User: The target is an SRPBCC family protein from Halorhabdus: MFTHEASICVGVPPGTGFAFLADPRNQVKITPGLVAVSATPPEDGFATRYQYELAGVTLSGQLTDSLRRPPTRLVRSLSGALDGTVRYRLTATGNGTRITCAMAIRVPRAVLNAVPTAVVETRVEQEVTATLSTLQSYLEH

The starting antibody Fv is: VH: QVQLQQPGAELVKPGASVRLSCKASGYKLTLDSAYWVRQRPGQGLQSIGGIVSLNDYTNFNERFKTKATLTVDKSSSIAYLQLNSLTSEDSAVYYCTRLSIDYSGSIDFYWGQGTLVTVSA VL: DIQMTQTTSSLSASLGDRVTISCRASQDIDNDLNWYQQKPDGTVKLLIYYASKLQSGVSSRFSGSGSGTDYSLTIKNLEQEDIATYFCQQFENPPYTFGGGTKLEIK

This is the structural model for those sequences.
Amino acid sequence: MFTHEASICVGVPPGTGFAFLADPRNQVKITPGLVAVSATPPEDGFATRYQYELAGVTLSGQLTDSLRRPPTRLVRSLSGALDGTVRYRLTATGNGTRITCAMAIRVPRAVLNAVPTAVVETRVEQEVTATLSTLQSYLEH
Amino acid sequence: QVQLQQPGAELVKPGASVRLSCKASGYKLTLDSAYWVRQRPGQGLQSIGGIVSLNDYTNFNERFKTKATLTVDKSSSIAYLQLNSLTSEDSAVYYCTRLSIDYSGSIDFYWGQGTLVTVSA
Amino acid sequence: DIQMTQTTSSLSASLGDRVTISCRASQDIDNDLNWYQQKPDGTVKLLIYYASKLQSGVSSRFSGSGSGTDYSLTIKNLEQEDIATYFCQQFENPPYTFGGGTKLEIK
Repeated sequence: MFTHEASICVGVPPGTGFAFLADPRNQVKITPGLVAVSATPPEDGFATRYQYELAGVTLSGQLTDSLRRPPTRLVRSLSGALDGTVRYRLTATGNGTRITCAMAIRVPRAVLNAVPTAVVETRVEQEVTATLSTLQSYLEH
Repeated sequence: QVQLQQPGAELVKPGASVRLSCKASGYKLTLDSAYWVRQRPGQGLQSIGGIVSLNDYTNFNERFKTKATLTVDKSSSIAYLQLNSLTSEDSAVYYCTRLSIDYSGSIDFYWGQGTLVTVSA
Repeated sequence: DIQMTQTTSSLSASLGDRVTISCRASQDIDNDLNWYQQKPDGTVKLLIYYASKLQSGVSSRFSGSGSGTDYSLTIKNLEQEDIATYFCQQFENPPYTFGGGTKLEIK
């Protein structure tokens, strides 16, 4: 299990931040390794197929929103080639919102055969950091 | 479906170098890795090595460690295999490949169509 | 590097036959092994992954078995389209090396 959590402050209300994150197509825009999503939501949930690039491997699976609590909490569950969660918390501040992103994933053995564990650890840290910084850029511009 | 595009043929002189290209189509922007394989006429598949451009991680079959150089140009999404000091024994088809894992955990390599390298005087 | 050995370089059989192709690794590869078919035109197709799992769209006439260092591919009820060269490949450790191949001919 590879995990990382980070936070960033943005100059918009929590509802604006949540609305942006709620569309999984926006997740593609802010998350470097996420190559594509196919958005065909199921009737009893929100499910999207994903294509993700990790350590030189193309990984396919399904991304499902397992918790939507506007405007403060969003949890995305990953299944298929990856197994894990991406959790967002949005907390109002005096001048905007503090957004926390926590990623926790298990990767297939074939990925661990291809690269050292430290490469995967670094990539997960970079992914969370880049997601938050790019999210801030979209929300404030 | 991922497609790996390679030039069909290269004709080179002994002692020269050649740089073979591999471009992915159907991807969002980046070919950040490739695994290279060659096949000499009438012989089996030989793994040359692979490159993962994150941290510039490379691995080589010992037989090719001094013969080959692997690079990736992220801005153009092209992987390159450079072969040095060519001899007639390097005449072969050179394939680029990419590892993929699907929903079911199936592990496959996507294969380019290969580049025929002919080394002749 | 992990060495992969297919001791039988060519094999001749009749339509309807059952054949078994062997592959040996120089060390334990923990079932991290694929079987490929290469047709005479050069196209390469995955048949079996993780030593024994049949790839989607591949005939159930193909099966894989083995563990540790010793693996095999079995083809039953041979058909004309099975004329090809068959390769094993390990993906336990890079470089991902291949066996020398077994060329199957139908008499």

How does it sit?

Model: Every structure and outcome here is computed, with no experimental check. H: and L: mark the binder's heavy and light chains, numbered sequentially, and unprefixed residues are the target's.

CDR-H3 pairs backbone to backbone with the target strand at T58 and S60, while H:R98 forms a salt bridge with E53. CDR-H1 reaches V28 and L34, CDR-H2 rests against A55, P116 and V119, and the light chain meets the helix bearing R109 and N113.

User: The first candidate has R to M at position H:98, D to Q at H:102 and E to R at L:92. H:R98 bonds to E53 and T58, H:D102 grazes S60 and A81, and L:E92 grazes N113. Does this weaken the interaction?

Model: Yes, it is predicted to weaken, and no reliable binding pose emerges. Methionine cannot replace the salt bridge, a plausible cause, though three swaps share the blame.

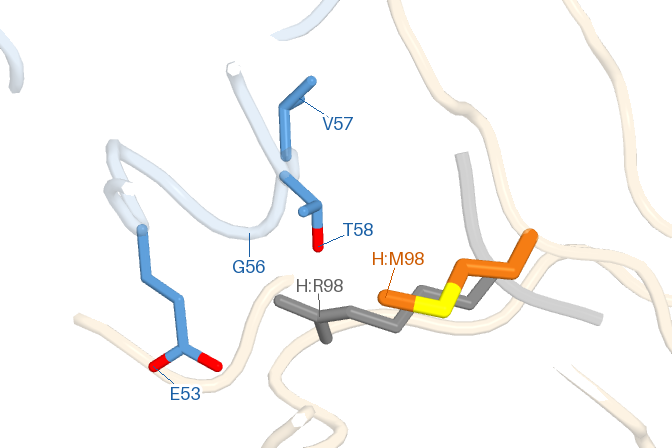
R to M at H:98 near E53 and T58, with the old side chain gray, the new one orange and target residues blue. These views use one predicted model apiece and draw its polar contacts as dashes; the text follows the consensus of the predictions, so the two can differ.

User: Take D to E at H:102 with E to R at L:92, the same two fringe positions. How would you classify the effect on binding?

Model: Essentially unchanged in the prediction, so the starting design remains the current lead. H:E102 keeps the charge and the faint contacts. L:R92 sits near the like-charged R109, with no evident net cost.

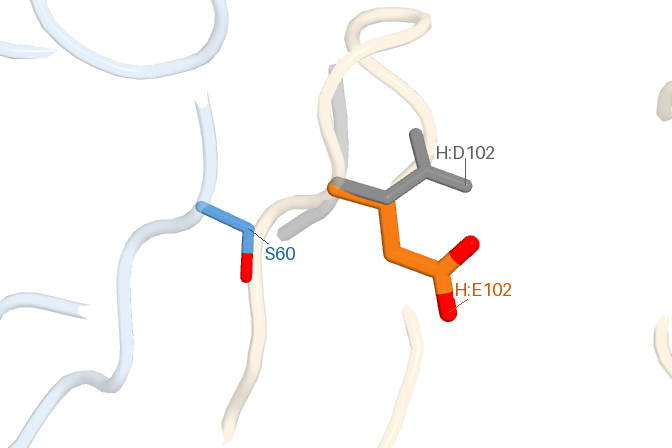
D to E at H:102 beside S60.

User: What's the verdict on Y to E at H:103? The tyrosine only skims R49, S60, G61, G80 and A81.

Model: Favorable: stronger predicted binding, and this becomes the current lead. H:E103 forms a salt bridge with R49. A few packing contacts elsewhere drop away, but trading a loosely placed ring for a complementary charge apparently outweighs that.

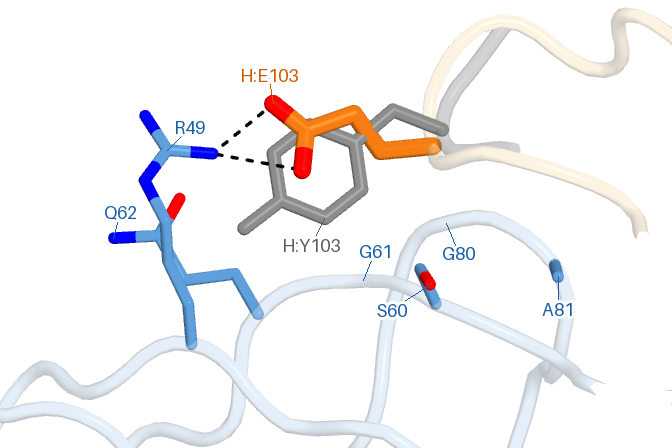
Y to E at H:103 near R49, S60 and G61.

User: Next are R to L at H:98 and I to S at H:101. The arginine pairs with E53; the isoleucine nestles against V57, L59, A81 and P108 while its backbone bonds to the strand. Is recognition compromised?

Model: Yes, severely in the prediction, with no dependable placement. Leucine lacks the charge and serine is too small and polar for that greasy patch, so two likely anchors go together.

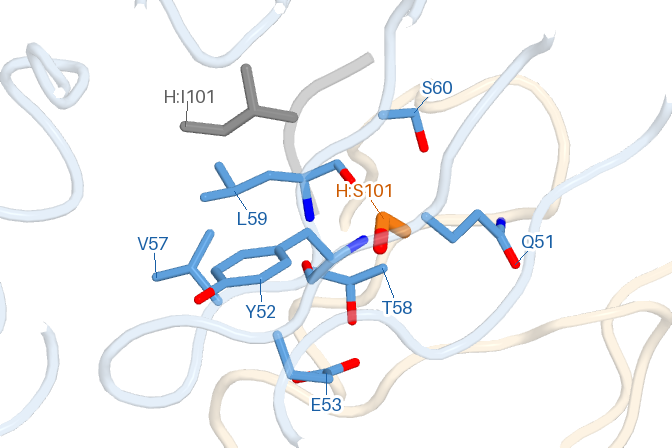
I to S at H:101, overlaid on the lead's pose near V57, T58 and L59.

User: Would I regret ordering Y to I at H:27, L to Y at H:31 and S to G at H:100? H:Y27 brushes V35, A36 and Q51, H:L31 brushes E53, and H:S100 lies against T58.

Model: Probably; predicted binding gets far worse and the pose is uncertain. Such modest contacts hardly explain it. The swaps may reshape CDR-H1, or glycine may loosen the strand-pairing stretch.

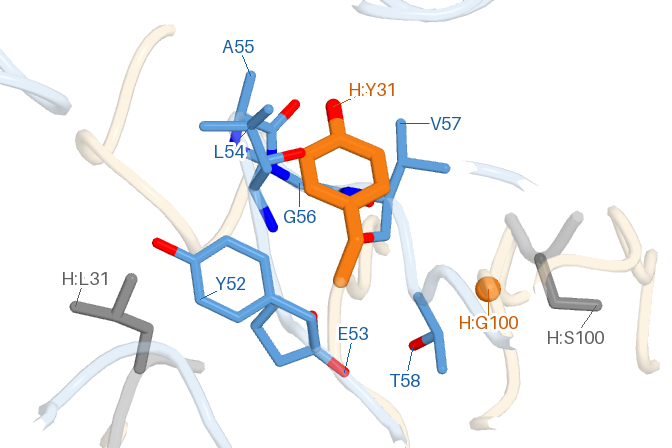
L to Y at H:31 and S to G at H:100, overlaid on the lead's pose near E53 and T58.

User: Do D to Q at H:102 and F to Y at L:91 weaken the interaction? The aspartate is at the fringe by S60 and A81, and the phenylalanine's backbone bonds to N113.

Model: Yes, the predicted loss is large. H:Q102 keeps its faint contacts, but N113 loses its hydrogen bonds to both L:91 and L:D32. The added hydroxyl may shift the light chain, although the glutamine could also contribute.

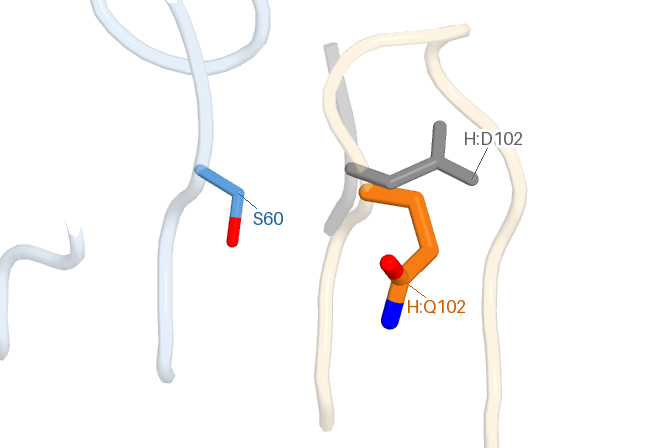
D to Q at H:102 next to S60.

User: Classify P to Q at L:94, where proline rests on A114.

Model: Predicted binding is about unchanged, so the swap isn't kept. Glutamine bonds to A114's backbone, perhaps just compensating for the lost nonpolar contact.

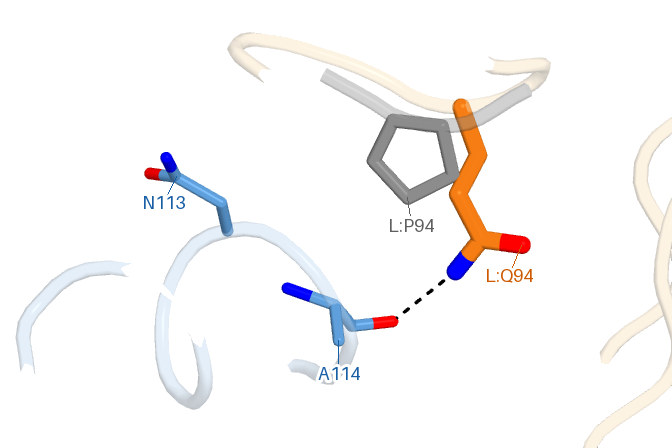
P to Q at L:94 near N113 and A114.

User: And the verdict on K to W at H:28 with E to N at H:103? The lysine bonds to the backbones of V28 and L34, and the glutamate pairs with R49.

Model: Unfavorable: weaker predicted binding. H:W28 leans on V35 and H:N103 on G61, without the former polar links. Losing the R49 bridge is a likely cause, given the earlier gain there, but the tryptophan isn't tested separately.

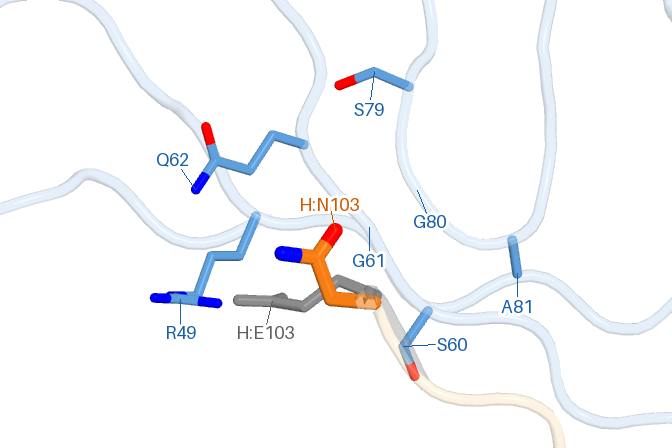
E to N at H:103 near R49, S60 and G61.

User: Does Y to V at H:57 compromise recognition? The ring covers V115 and P116.

Model: No, predicted recognition is essentially unaffected, and the current lead stays. Valine makes no lasting target contact, which suggests the ring's packing is dispensable.

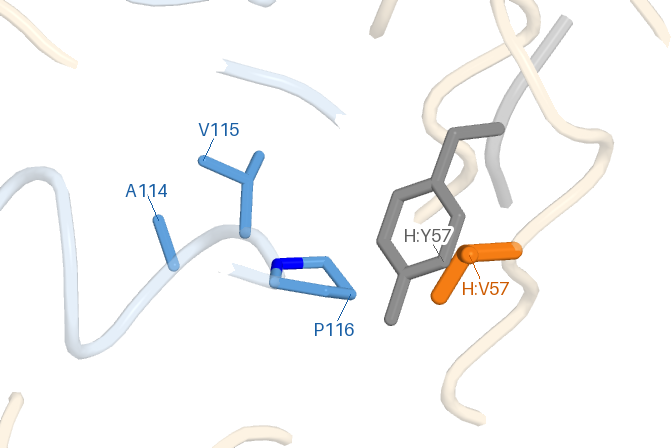
Y to V at H:57 near V115 and P116.

User: Would I regret N to S at L:93 with P to V at L:94? The asparagine skims N113 and the proline sits on A114.

Model: No, predicted binding improves, making this the current lead. L:S93 and L:V94 keep much the same contacts, while L:F91 now meets A110, and H:N55 and H:Y57 reach V119. The loop may seat better, though neither swap can claim that alone.

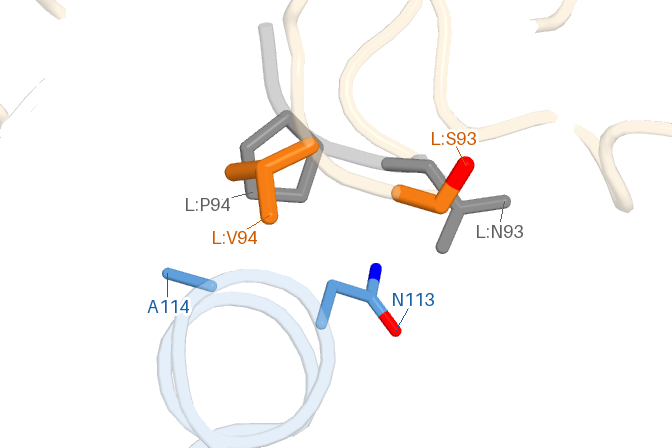
P to V at L:94 and N to S at L:93 beside N113 and A114.

User: Now V to N at H:52, I to Y at H:101 and D to Y at L:30. These touch A55, the patch around V57 and L59, and R109 through a salt bridge, respectively. Does the interaction weaken?

Model: Yes, greatly in the prediction, which finds no convincing pose. Tyrosine may crowd the space that isoleucine fills, while the other swaps remove a nonpolar contact and a charge pair.

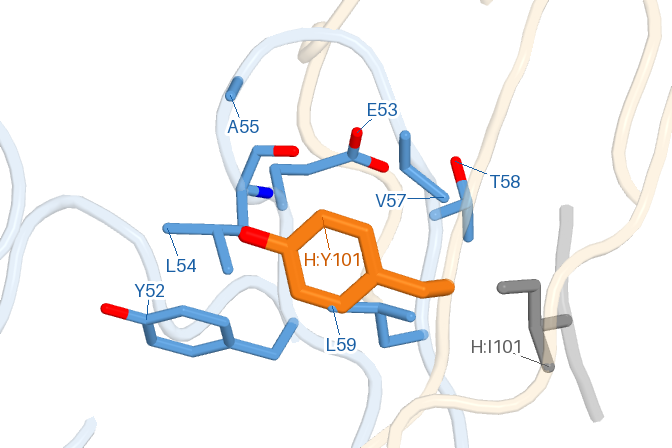
I to Y at H:101, overlaid on the lead's pose near V57, T58 and L59.

User: Classify L to F at H:99 with F to P at L:91. The leucine lies on V57 and pairs with T58's backbone; the phenylalanine contacts A110 and bonds to N113.

Model: Predicted binding is sharply decreased, with no trustworthy arrangement. Proline could distort the backbone that holds N113, and the larger ring at H:99 could disturb strand pairing.

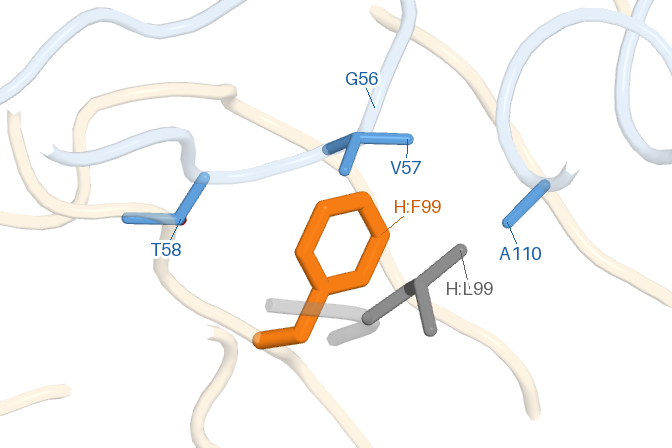
L to F at H:99, overlaid on the lead's pose near V57 and T58.

User: What's the verdict on S to G at H:33, I to V at H:107 and E to K at L:92? The old residues just graze G56, A110 and N113, respectively.

Model: Favorable: predicted binding strengthens, and all three enter the current lead. H:V107 settles against A110 and H:K28 gains contact with P32, while H:G33 and L:K92 stay peripheral. Smaller side chains may allow a closer fit, but the contacts don't single out a cause.

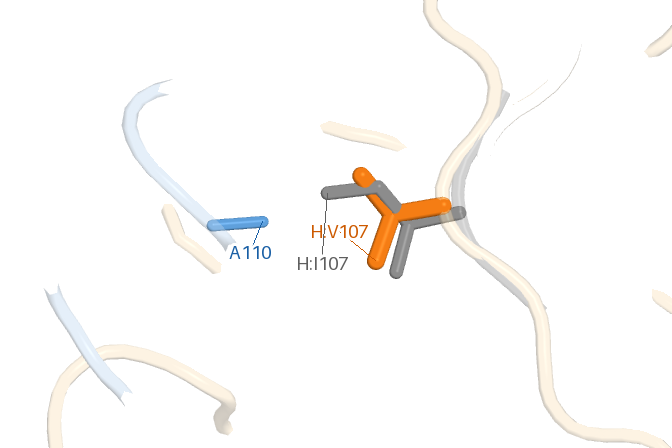
I to V at H:107 beside A110.

User: Do L to I at H:29, R to S at H:98 and S to I at L:93 compromise recognition? H:L29 brushes V35 and E53, H:R98 engages E53, G56 and T58, and L:S93 brushes N113.

Model: Yes, predicted recognition suffers. H:S98 only grazes G56 and L:I93 loses touch with the target. H:I29 packs against V35 and H:D32 pairs with R123, but these apparently cannot replace the arginine's bonds.

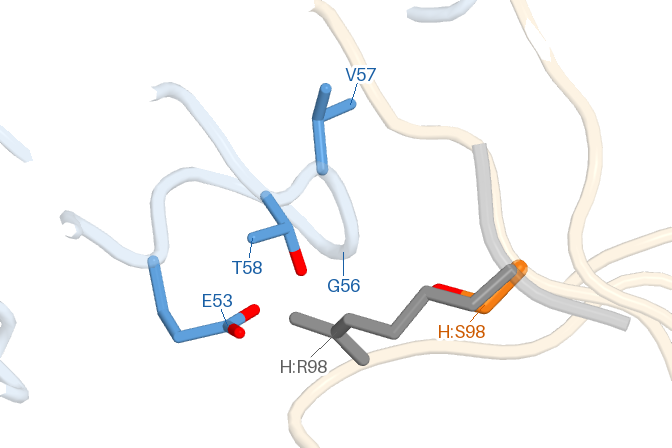
R to S at H:98 near E53, G56 and T58.

User: Would I regret D to S at H:32, V to S at H:107 and D to I at L:32? H:D32 bonds to the backbones of A55 and G56 near the like-charged E53, H:V107 contacts A110, and L:D32 holds R109 and N113.

Model: Probably; predicted binding is far worse. H:S32 gains hydrogen bonds to E53, but H:S107 leaves A110, L:I32 gives up its salt bridge and hydrogen bond, and L:F91 releases N113. A new backbone bond from L:K92 to N113 seems too little to rescue the grip on that helix.

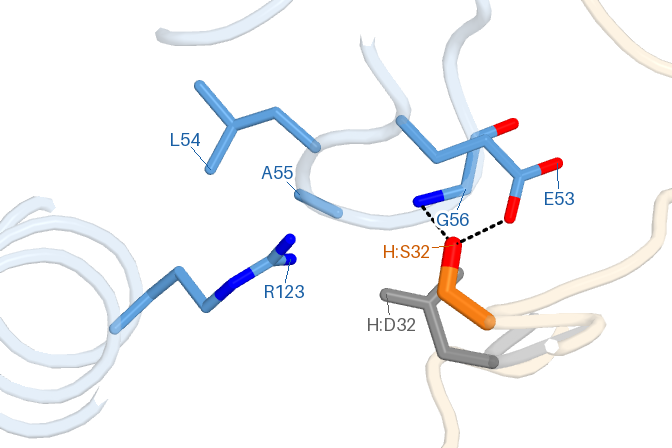
D to S at H:32 near E53, A55 and G56.

User: Does K to L at H:28 weaken the interaction? The lysine bonds to the backbones of V28, T31 and L34, and lies against V28 and P32.

Model: No, the predicted interaction is essentially unaffected, and the current lead stays. Leucine only skims V35, while H:R98 gains contacts at G56 and V57. The lysine's bonds seem replaceable, which also points toward H:103 in the earlier paired swap.

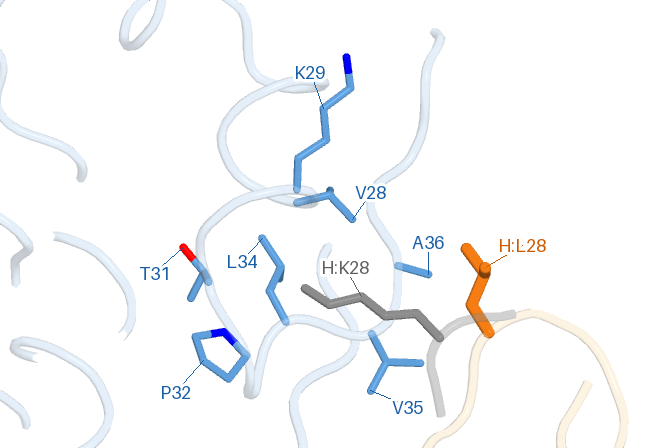
K to L at H:28 near V28, T31, L34 and V35.

User: Which design comes out best, and what does this target want?

Model: The best carries H:G33, H:E103, H:V107, L:K92, L:S93 and L:V94, and is predicted to bind far better than the start, with a confidently modelled interface.

Its sequence is: VH: QVQLQQPGAELVKPGASVRLSCKASGYKLTLDGAYWVRQRPGQGLQSIGGIVSLNDYTNFNERFKTKATLTVDKSSSIAYLQLNSLTSEDSAVYYCTRLSIDESGSVDFYWGQGTLVTVSA VL: DIQMTQTTSSLSASLGDRVTISCRASQDIDNDLNWYQQKPDGTVKLLIYYASKLQSGVSSRFSGSGSGTDYSLTIKNLEQEDIATYFCQQFKSVPYTFGGGTKLEIK

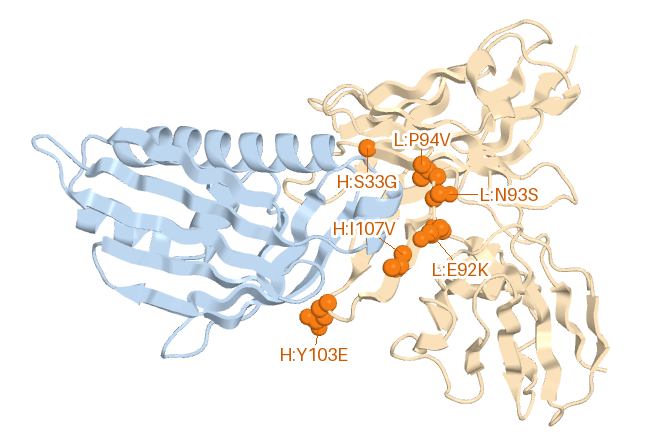
The final complex, with the target pale blue, the binder pale orange and side chains that differ from the start as orange spheres.

The predictions favor a CDR-H3 paired along T58 and S60, with aliphatic H:L99 and H:I101 against the patch around V57. They favor complementary charges: arginine at H:98 for E53, glutamate at H:103 for R49, and aspartate at L:32 for R109. On the helix, they favor keeping L:F91 and its backbone bond to N113, with compact nonpolar residues at H:107 and L:94 facing A110 and A114. H:28 and H:57 are more forgiving.

They argue against removing those charges, resizing H:99 or H:101, or altering L:91. Only the gain at H:103 is isolated by a single swap, so the other preferences are inferred from combinations.